# Fitting a helical minibinder against a charged β-sheet

The target, an organic solvent tolerance-like N-terminal domain-containing protein, offers strands and loops where small and nonpolar residues lie among charged ones. An 88-residue helical binder must cover the nonpolar patches while accommodating the charges around them.

Target: MIKAGTRYITPSGAELVVTKGGDGVLTDGEVPLQEKDSSNGFDGTATSADAMTINLGRRYQSDEEGVTVLVTKAGQCDLRYNGAPMEVQQPRKLPSSD

Starting binder: SNYSDEDLDELFEVLRENVEFEGDEVFYKKYERLEKYRNKPRELLRAVEEFIKVFEKRGFDEDDEDAVAMYYIAIILLEFAKEKIAEQ

Backbone model:
């Protein structure tokens, strides 16, 4: 259960906050992200070899209507939801019909 | 420090995009104060608190992704301002 407003930290030290929750799991590759307030560290686990920079202030979302997160601290992360890569949300244009 | 000057530039760019998309004059006016004070940590802190108060006064739905995003961008700016004040 991923609740909106929950902050997460990644093995590389990147951070994000959930803007739309869901019942799945957030990972860096195969490594589950940890909630920032309860994290005990990643025990030396490295970020995924497929990690890419996730950018401060940008939102990432799952392929389908699911979780959306906002990056609160940039870093290397192979950000996934239920094993599927999350993609950066494109900047919206004004005015929008959605 | 958790945030660089480059991080601040990114935060303001993202916040401006969201404020302009919303088209809400109250948010826009509050945003202008944030930008005016971006290099004045104590004034920035107060301006960010006033920006956050717009969300608290209106209430925001946790299911409103855009409102949640703007709210947490403001929270990051609050943390930035506090960090800069502590460095003085």
């Amino acid at each position: 259960m991923i609740k909106a407003g929950t902050r997460y930290i990644t093995p590389s030290g990147a951070e994000l906050v959930v803007t739309k929750g869901g019942d799945g799991v957030l990972t860096d590759g195969e490594v589950p992200l940890q909630e920032k307030d309860s994290s005990n560290g990643f025990d030396g686990t490295a970020t995924s070899a497929d990690a890419m920079t996730i950018n401060l202030g940008r939102r990432y979302q799952s392929d389908e209507e699911g979780v959306t997160v906002l990056v609160t601290k940039a870093g290397q992360c192979d950000l996934r939801y239920n094993g599927a890569p999350m993609e950066v949300q494109q900047p919206r244009k004004l005015p929008s019909s959605d | 420090s958790n945030y660089s000057d480059e991080d601040l530039d990114e935060l303001f760019e993202v916040l401006r995009e969201n404020v302009e998309f919303e088209g809400d004059e109250v948010f826009y006016k509050k945003y202008e104060r944030l930008e005016k004070y971006r290099n004045k940590p104590r004034e920035l802190l107060r301006a960010v608190e006033e920006f956050i108060k717009v969300f608290e006064k209106r209430g925001f739905d946790e299911d409103d992704e855009d409102a949640v995003a703007m709210y947490y961008i403001a929270i990051i700016l609050l943390e930035f301002a506090k960090e800069k004040i502590a460095e003085q």

Structures are modelled and every binding outcome is a prediction, not a measurement. Each candidate alters the reference, the best binder so far. Residues belong to the binder unless marked as the target's.

## 1. Tyr72 to Ala

Tyr72, in helix 4, lies against target Gly5 and Val17. Swapping in Ala is predicted to make a far stronger binder, which becomes the reference. Ala72 still meets target Val17, while Tyr3, Val14 and Glu17 gain contacts and Glu65 and Ala69 lose some. Removing the ring probably lets the helices settle better against the sheet.

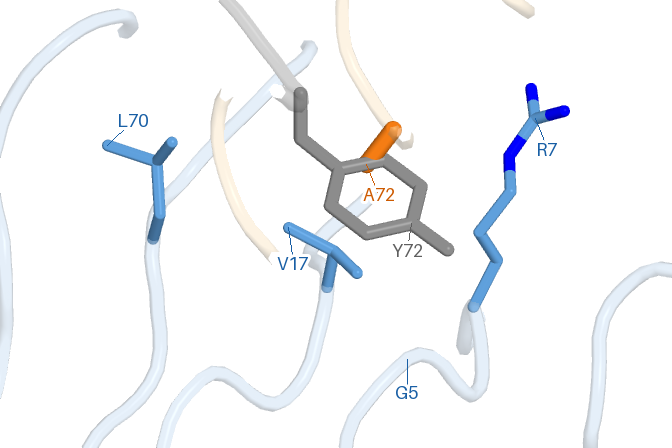
Tyr72 to Ala beside target Gly5, Arg7, Val17 and Leu70, with the old side chain gray, the new one orange and target residues blue. These views use one predicted model apiece and draw its polar contacts as dashes; the description keeps to bonds found in a majority of the models.

## 2. Asp5 to Glu

Asp5, in helix 1, has no steady target contact. Predicted affinity with Glu falls below the reference's. Glu5 makes no contact either, but Tyr3 lets go of target Thr72 and Lys73, and Glu17 of target Leu94. Any effect seems indirect.

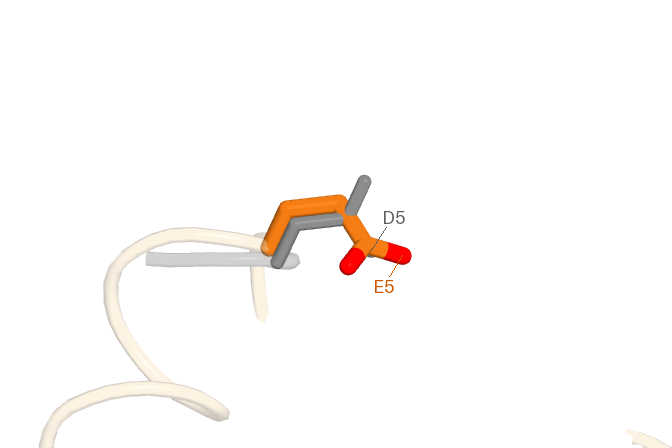
Asp5 to Glu, with no target residue close enough to draw.

## 3. Tyr3 to Arg, Glu10 to Ala, Glu22 to Val

Loop residue Tyr3 touches target Leu56 and Lys73 and hydrogen-bonds to the target's Thr72 backbone. In helix 1, Glu10 meets target Leu56, while Glu22 has no partner. This set is predicted to outperform the reference and replaces it. Arg3 keeps the backbone bond and adds a salt bridge to target Glu15, despite target Arg7 nearby. Ala10 retains its contact, and Val22 makes none. The bridge may help, but no change is isolated.

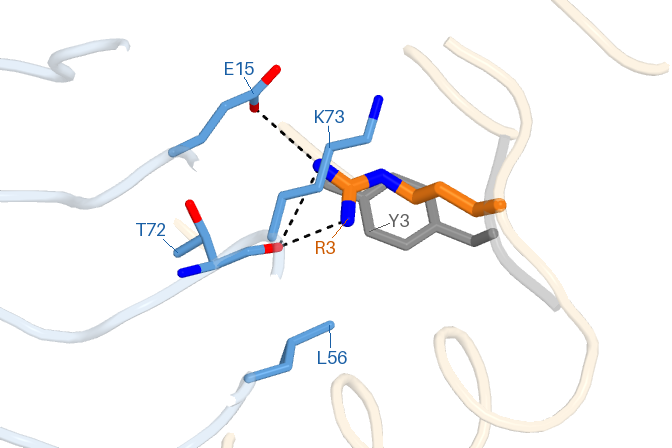
Tyr3 to Arg beside target Glu15, Leu56, Thr72 and Lys73.

## 4. Glu65 to Asn

Glu65, in helix 4, hydrogen-bonds to target Thr19 and rests against it and target Lys20. With Asn, modelled recognition is far poorer. The shorter, neutral side chain only grazes both, suggesting that reach, charge or both matter.

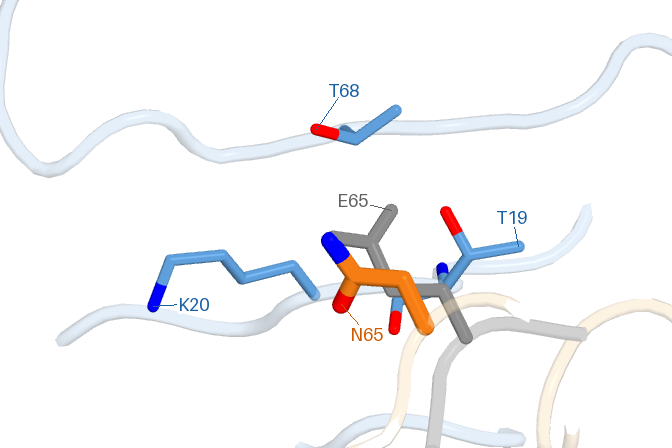
Glu65 to Asn beside target Thr19, Lys20 and Thr68.

## 5. Arg3 to Tyr, Asn18 to Asp, Ile76 to Val

Arg3 holds target Glu15 and Thr72, Asn18 in helix 1 hydrogen-bonds to target Arg59 and Arg92, and Ile76 in helix 4 covers target Arg7 and Thr72. These swaps give a much weaker predicted binder. Asp18 forms salt bridges with both its arginine neighbours, but Tyr3 hardly reaches the target, Val76 loses target Arg7, and Glu65 loses its hydrogen bond. The losses apparently outweigh the new bridges.

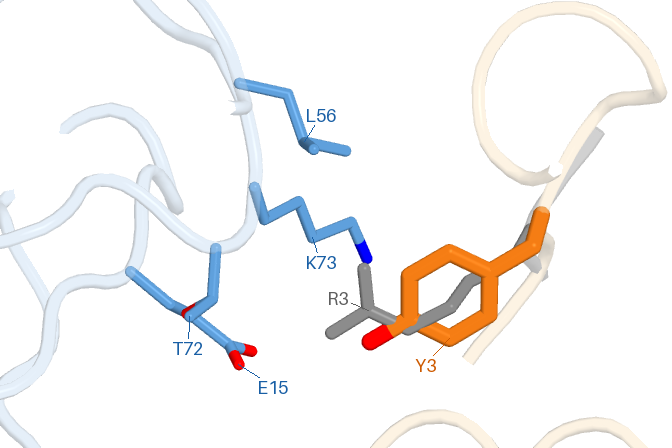
Arg3 to Tyr beside target Glu15, Leu56, Thr72 and Lys73.

## 6. Phe21 to Glu, Asp64 to Asn

Phe21, in helix 1, leans on target Arg92, while loop residue Asp64 has no partner. Computed affinity stays about level, and the reference stands. Glu21 only brushes that arginine, Asn64 stays free, and Ile76 leaves target Arg7. The ring's contact appears dispensable.

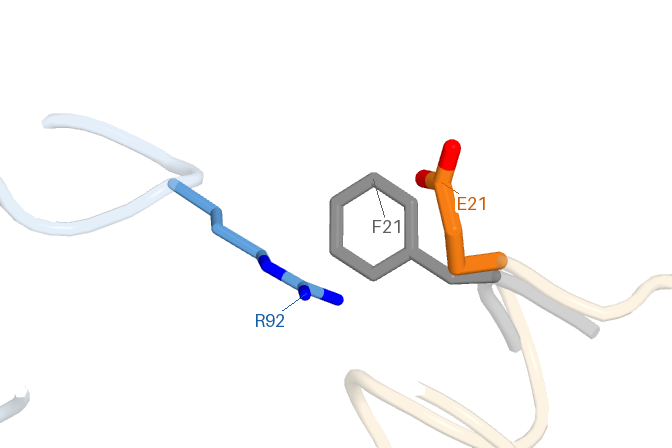
Phe21 to Glu beside target Arg92.

## 7. Ala74 to Gly

Ala74, in helix 4, makes no steady target contact. The Gly candidate roughly matches the reference in predicted binding and is not kept. Gly74 is equally detached, and glycine's usual cost to a helix does not show.

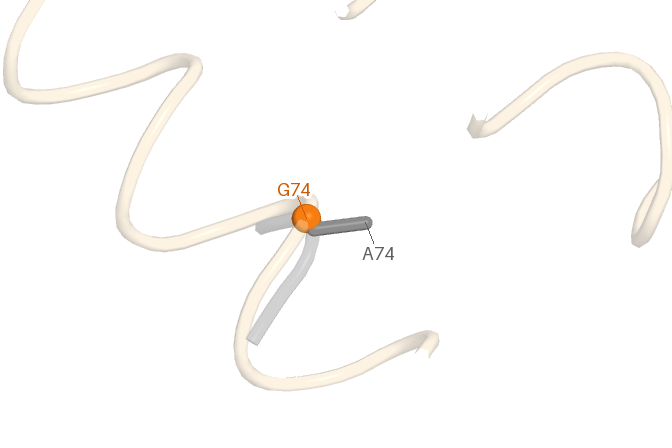
Ala74 to Gly, with no target residue within drawing range.

## 8. Asp7 to Ile, Ala10 to Met, Ile76 to Glu

Asp7 and Ala10, in helix 1, touch target Leu56, and Ile76 covers target Arg7 and Thr72. Predicted recognition drops sharply. Met10 keeps its contact, but Ile7 nearly loses its own. Glu76 still meets target Thr72 but sits near target Glu15, and Arg3 disengages. Repulsion between the acids is one plausible contributor.

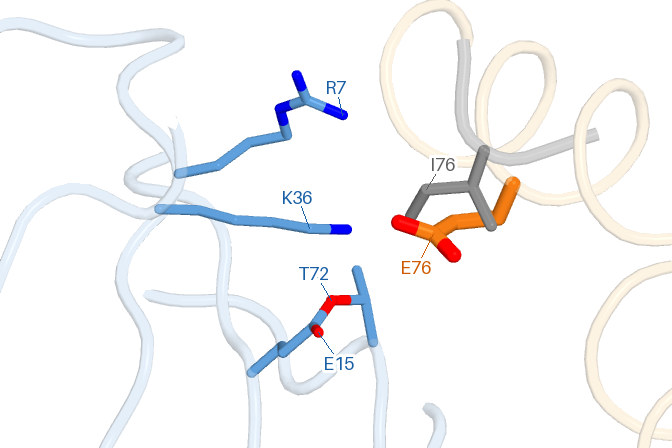
Ile76 to Glu beside target Arg7, Glu15, Lys36 and Thr72.

## 9. Leu11 to Ile, Val14 to Phe, Ile76 to Tyr

In helix 1, Leu11 meets target Leu56 and Val14 meets target Leu70; Ile76 covers target Arg7 and Thr72. The swaps are expected to weaken binding greatly. No reliable bound arrangement emerges, so contacts cannot explain the result, though two added rings could crowd the interface.

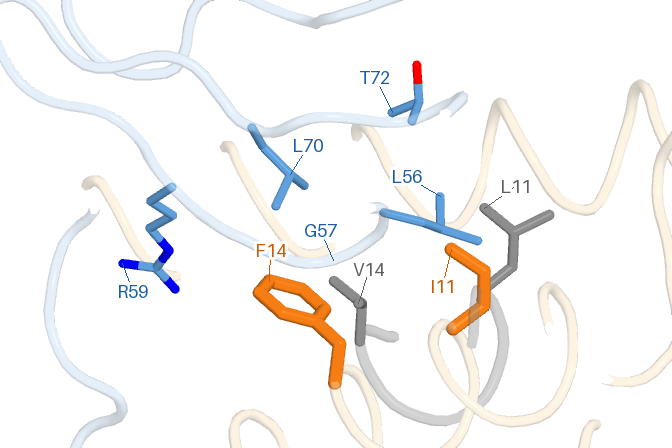
Val14 to Phe and Leu11 to Ile beside target Leu56, Gly57, Arg59, Leu70 and Thr72.

## 10. Leu11 to Thr, Glu65 to Asp

Leu11 sits against target Leu56, and Glu65 against target Thr19 and Lys20. Predicted affinity lands far below the reference's. Both shorter replacements scarcely reach their partners, and Asp7 also leaves target Leu56. Together with Asn65, this suggests that position 65 needs length, although Thr11 may share responsibility.

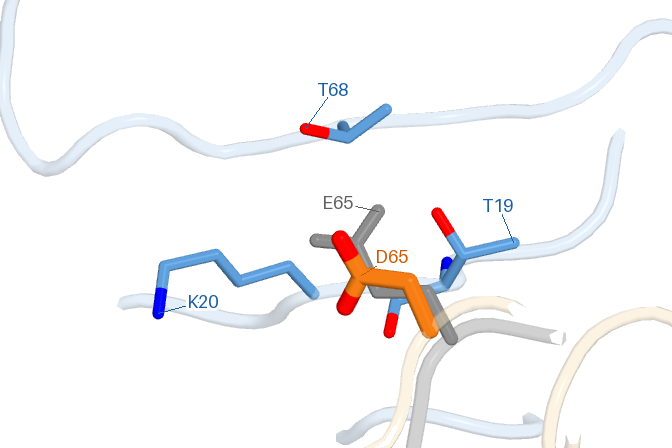
Glu65 to Asp beside target Thr19, Lys20 and Thr68.

## 11. Glu79 to Arg

Glu79, in helix 4, forms a salt bridge with target Arg7. The Arg candidate is predicted to trail the reference badly. Arg79 faces that like charge and takes over target Glu15 and the Thr72 backbone, which Arg3 loses. The two binder arginines seem to compete for one site while the original bridge is sacrificed.

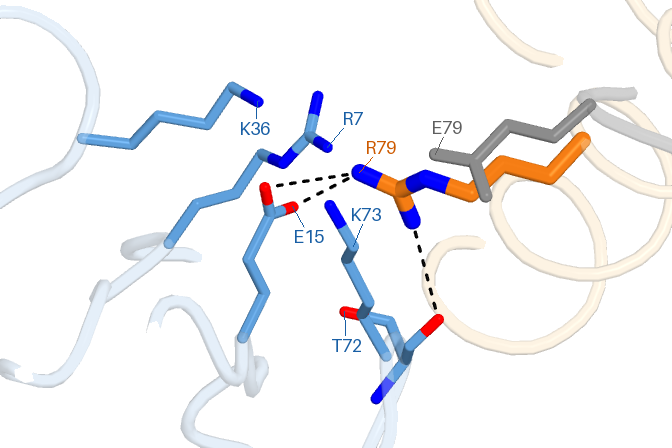
Glu79 to Arg, with the old binder laid onto the new pose, beside target Arg7, Glu15, Lys36, Thr72 and Lys73.

## 12. Asn18 to Ser, Tyr71 to Lys

Asn18 hydrogen-bonds to target Arg59 and Arg92, while Tyr71 in helix 4 has no steady partner. Modelled recognition improves, and this candidate becomes the reference. Ser18 only grazes target Arg59, Lys71 makes no contact, and Ile76 leaves target Arg7. The contacts do not explain the gain.

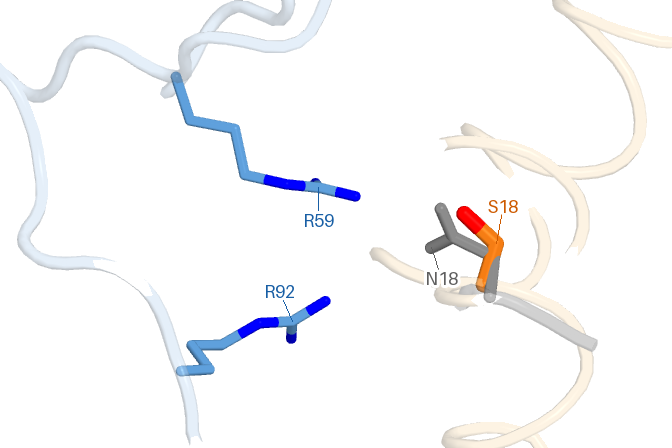
Asn18 to Ser beside target Arg59 and Arg92.

## 13. Val19 to Ile, Phe21 to Glu

Val19, in helix 1, has no target partner, and Phe21 now lies on target Arg92, Leu94 and Pro95. The swaps leave predicted binding about equal, and the reference stays. Ile19 remains free, Glu21 skims target Arg92, and Glu17 loses target Arg59, Arg92 and Leu94. This edge of the interface appears forgiving.

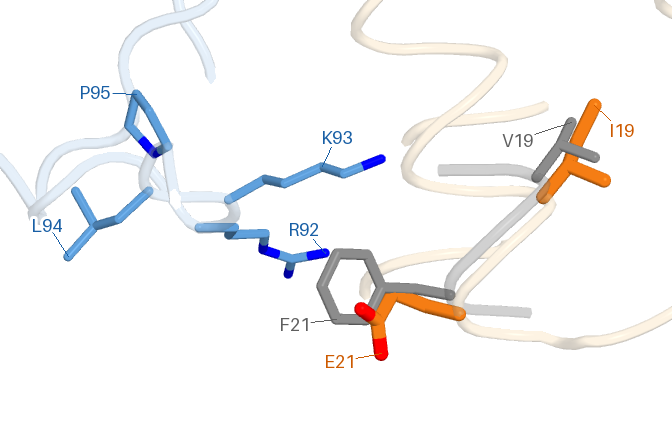
Phe21 to Glu and Val19 to Ile beside target Arg92, Lys93, Leu94 and Pro95.

## 14. Asp66 to Ala

Asp66, in helix 4, pairs with target Arg92. Computed affinity with Ala is lower than the reference's. Ala66 makes no contact, and Glu17 also loses that arginine. The carboxylate probably helps hold the flexible side chain in place.

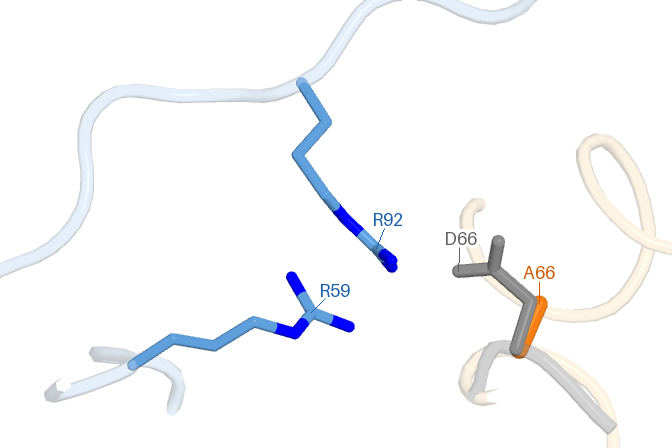
Asp66 to Ala beside target Arg59 and Arg92.

## 15. Val68 to Tyr

Val68, in helix 4, nestles against target Ala4 and Thr19. The Tyr candidate falls far short of the reference in predicted binding. Tyr68 keeps only target Ala4, and Glu65 loses its hydrogen bond, although Ser18 and Asp66 engage target Arg59. The ring is probably too bulky here.

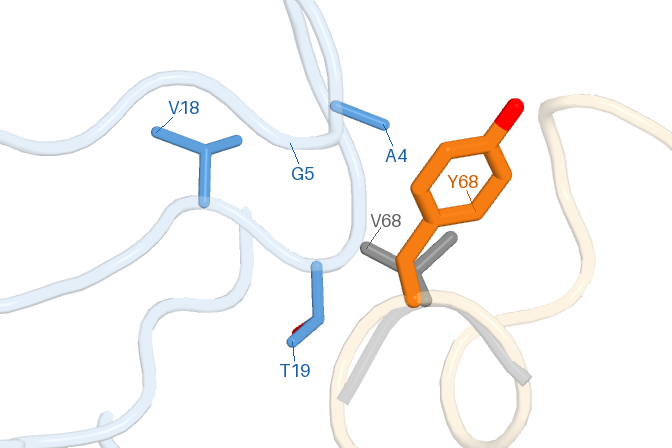
Val68 to Tyr beside target Ala4, Gly5, Val18 and Thr19.

## 16. Ala10 to Leu

Ala10 touches target Leu56. With Leu, predicted recognition is essentially intact, and the reference is retained. Leu10 meets the same residue, and Asp66 gains a bridge to target Arg59. There seems to be room for bulk but little reward.

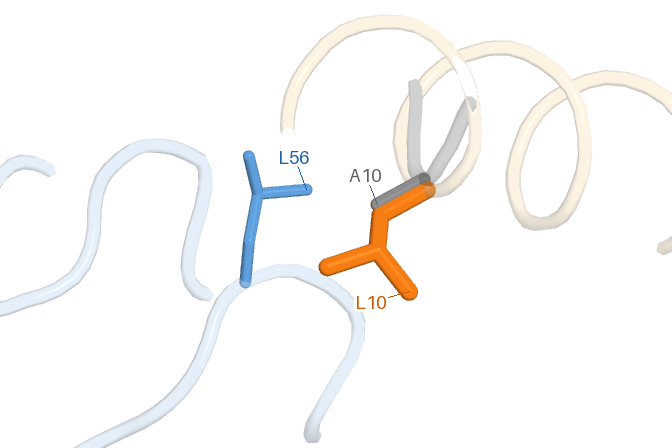
Ala10 to Leu beside target Leu56.

## 17. Ile76 to Arg, Glu79 to Val

Ile76 rests on target Thr72, and Glu79 pairs with target Arg7. These swaps yield a far weaker predicted binder. Arg76 touches target Thr72 and bonds to its backbone, Arg3 disengages, and Val79 has no partner. As with Arg79, apparent competition with Arg3 accompanies a lost bridge, so the causes cannot be separated.

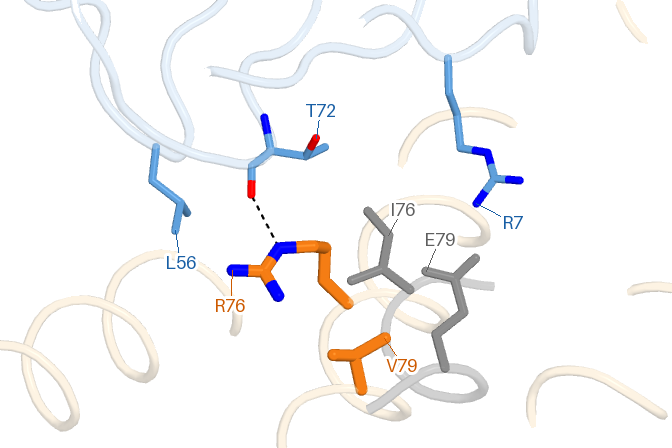
Ile76 to Arg and Glu79 to Val beside target Arg7, Leu56 and Thr72.

## 18. Arg16 to Asp, Phe21 to Val, Asp66 to Glu

Arg16, in helix 1, brushes target Leu94, Phe21 covers target Arg92, Leu94 and Pro95, and Asp66 pairs with target Arg92. Predicted affinity drops below the reference's. Asp16 and Val21 make no steady contact, Glu66 pairs with target Arg59 instead, and Glu17 loses its partners. Since losing Phe21 was tolerated before, the changes at 16 and 66 are plausible contributors.

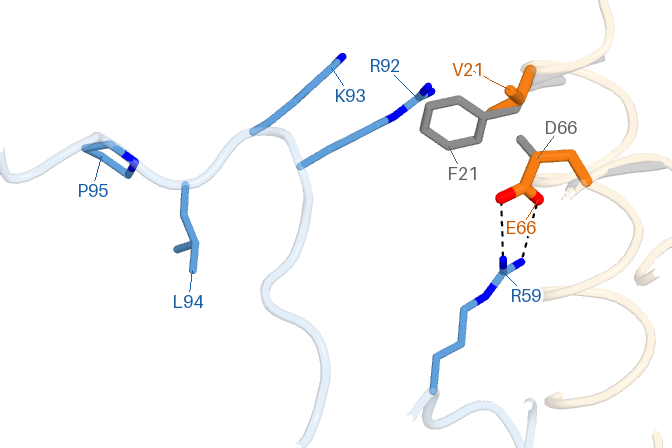
Phe21 to Val and Asp66 to Glu beside target Arg59, Arg92, Lys93, Leu94 and Pro95.

## What this target wants

Candidate 12 is the overall best, with a confidently modelled interface and far stronger predicted binding than the start. It carries Arg3, Ala10, Ser18, Val22, Lys71 and Ala72.

Final binder: SNRSDEDLDALFEVLRESVEFVGDEVFYKKYERLEKYRNKPRELLRAVEEFIKVFEKRGFDEDDEDAVAMKAIAIILLEFAKEKIAEQ

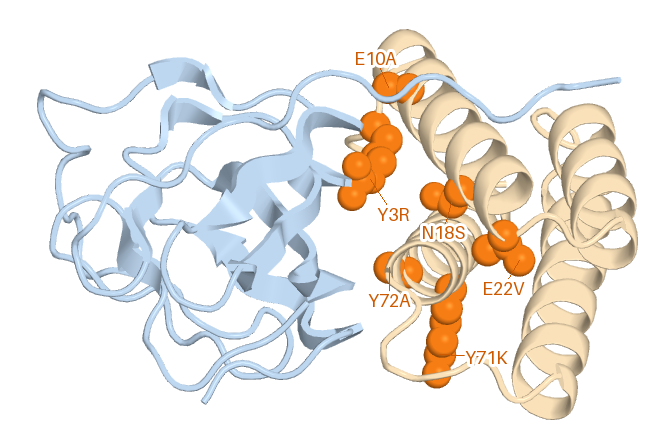
The final complex, with the target pale blue, the binder pale orange and side chains that differ from the start as orange spheres.

The predictions favor compact side chains where helix 4 meets the sheet: Ala72 over target Val17, and Val68 against target Ala4 and Thr19. Tyrosine is disfavored at both. Leu11, Val14 and Ile76 supply aliphatic contacts with target Leu56, Leu70 and Thr72, respectively, and look worth keeping, though none was changed alone.

Around this core, the predictions favor Glu65 reaching target Thr19 and Lys20, Asp66 pairing with target Arg92, Glu79 with target Arg7, and probably Arg3 with target Glu15. Positions 10, 21 and 74 appear more tolerant. The predictions argue against shortening Glu65, removing the acids at 66 or 79, or adding an arginine that competes with Arg3.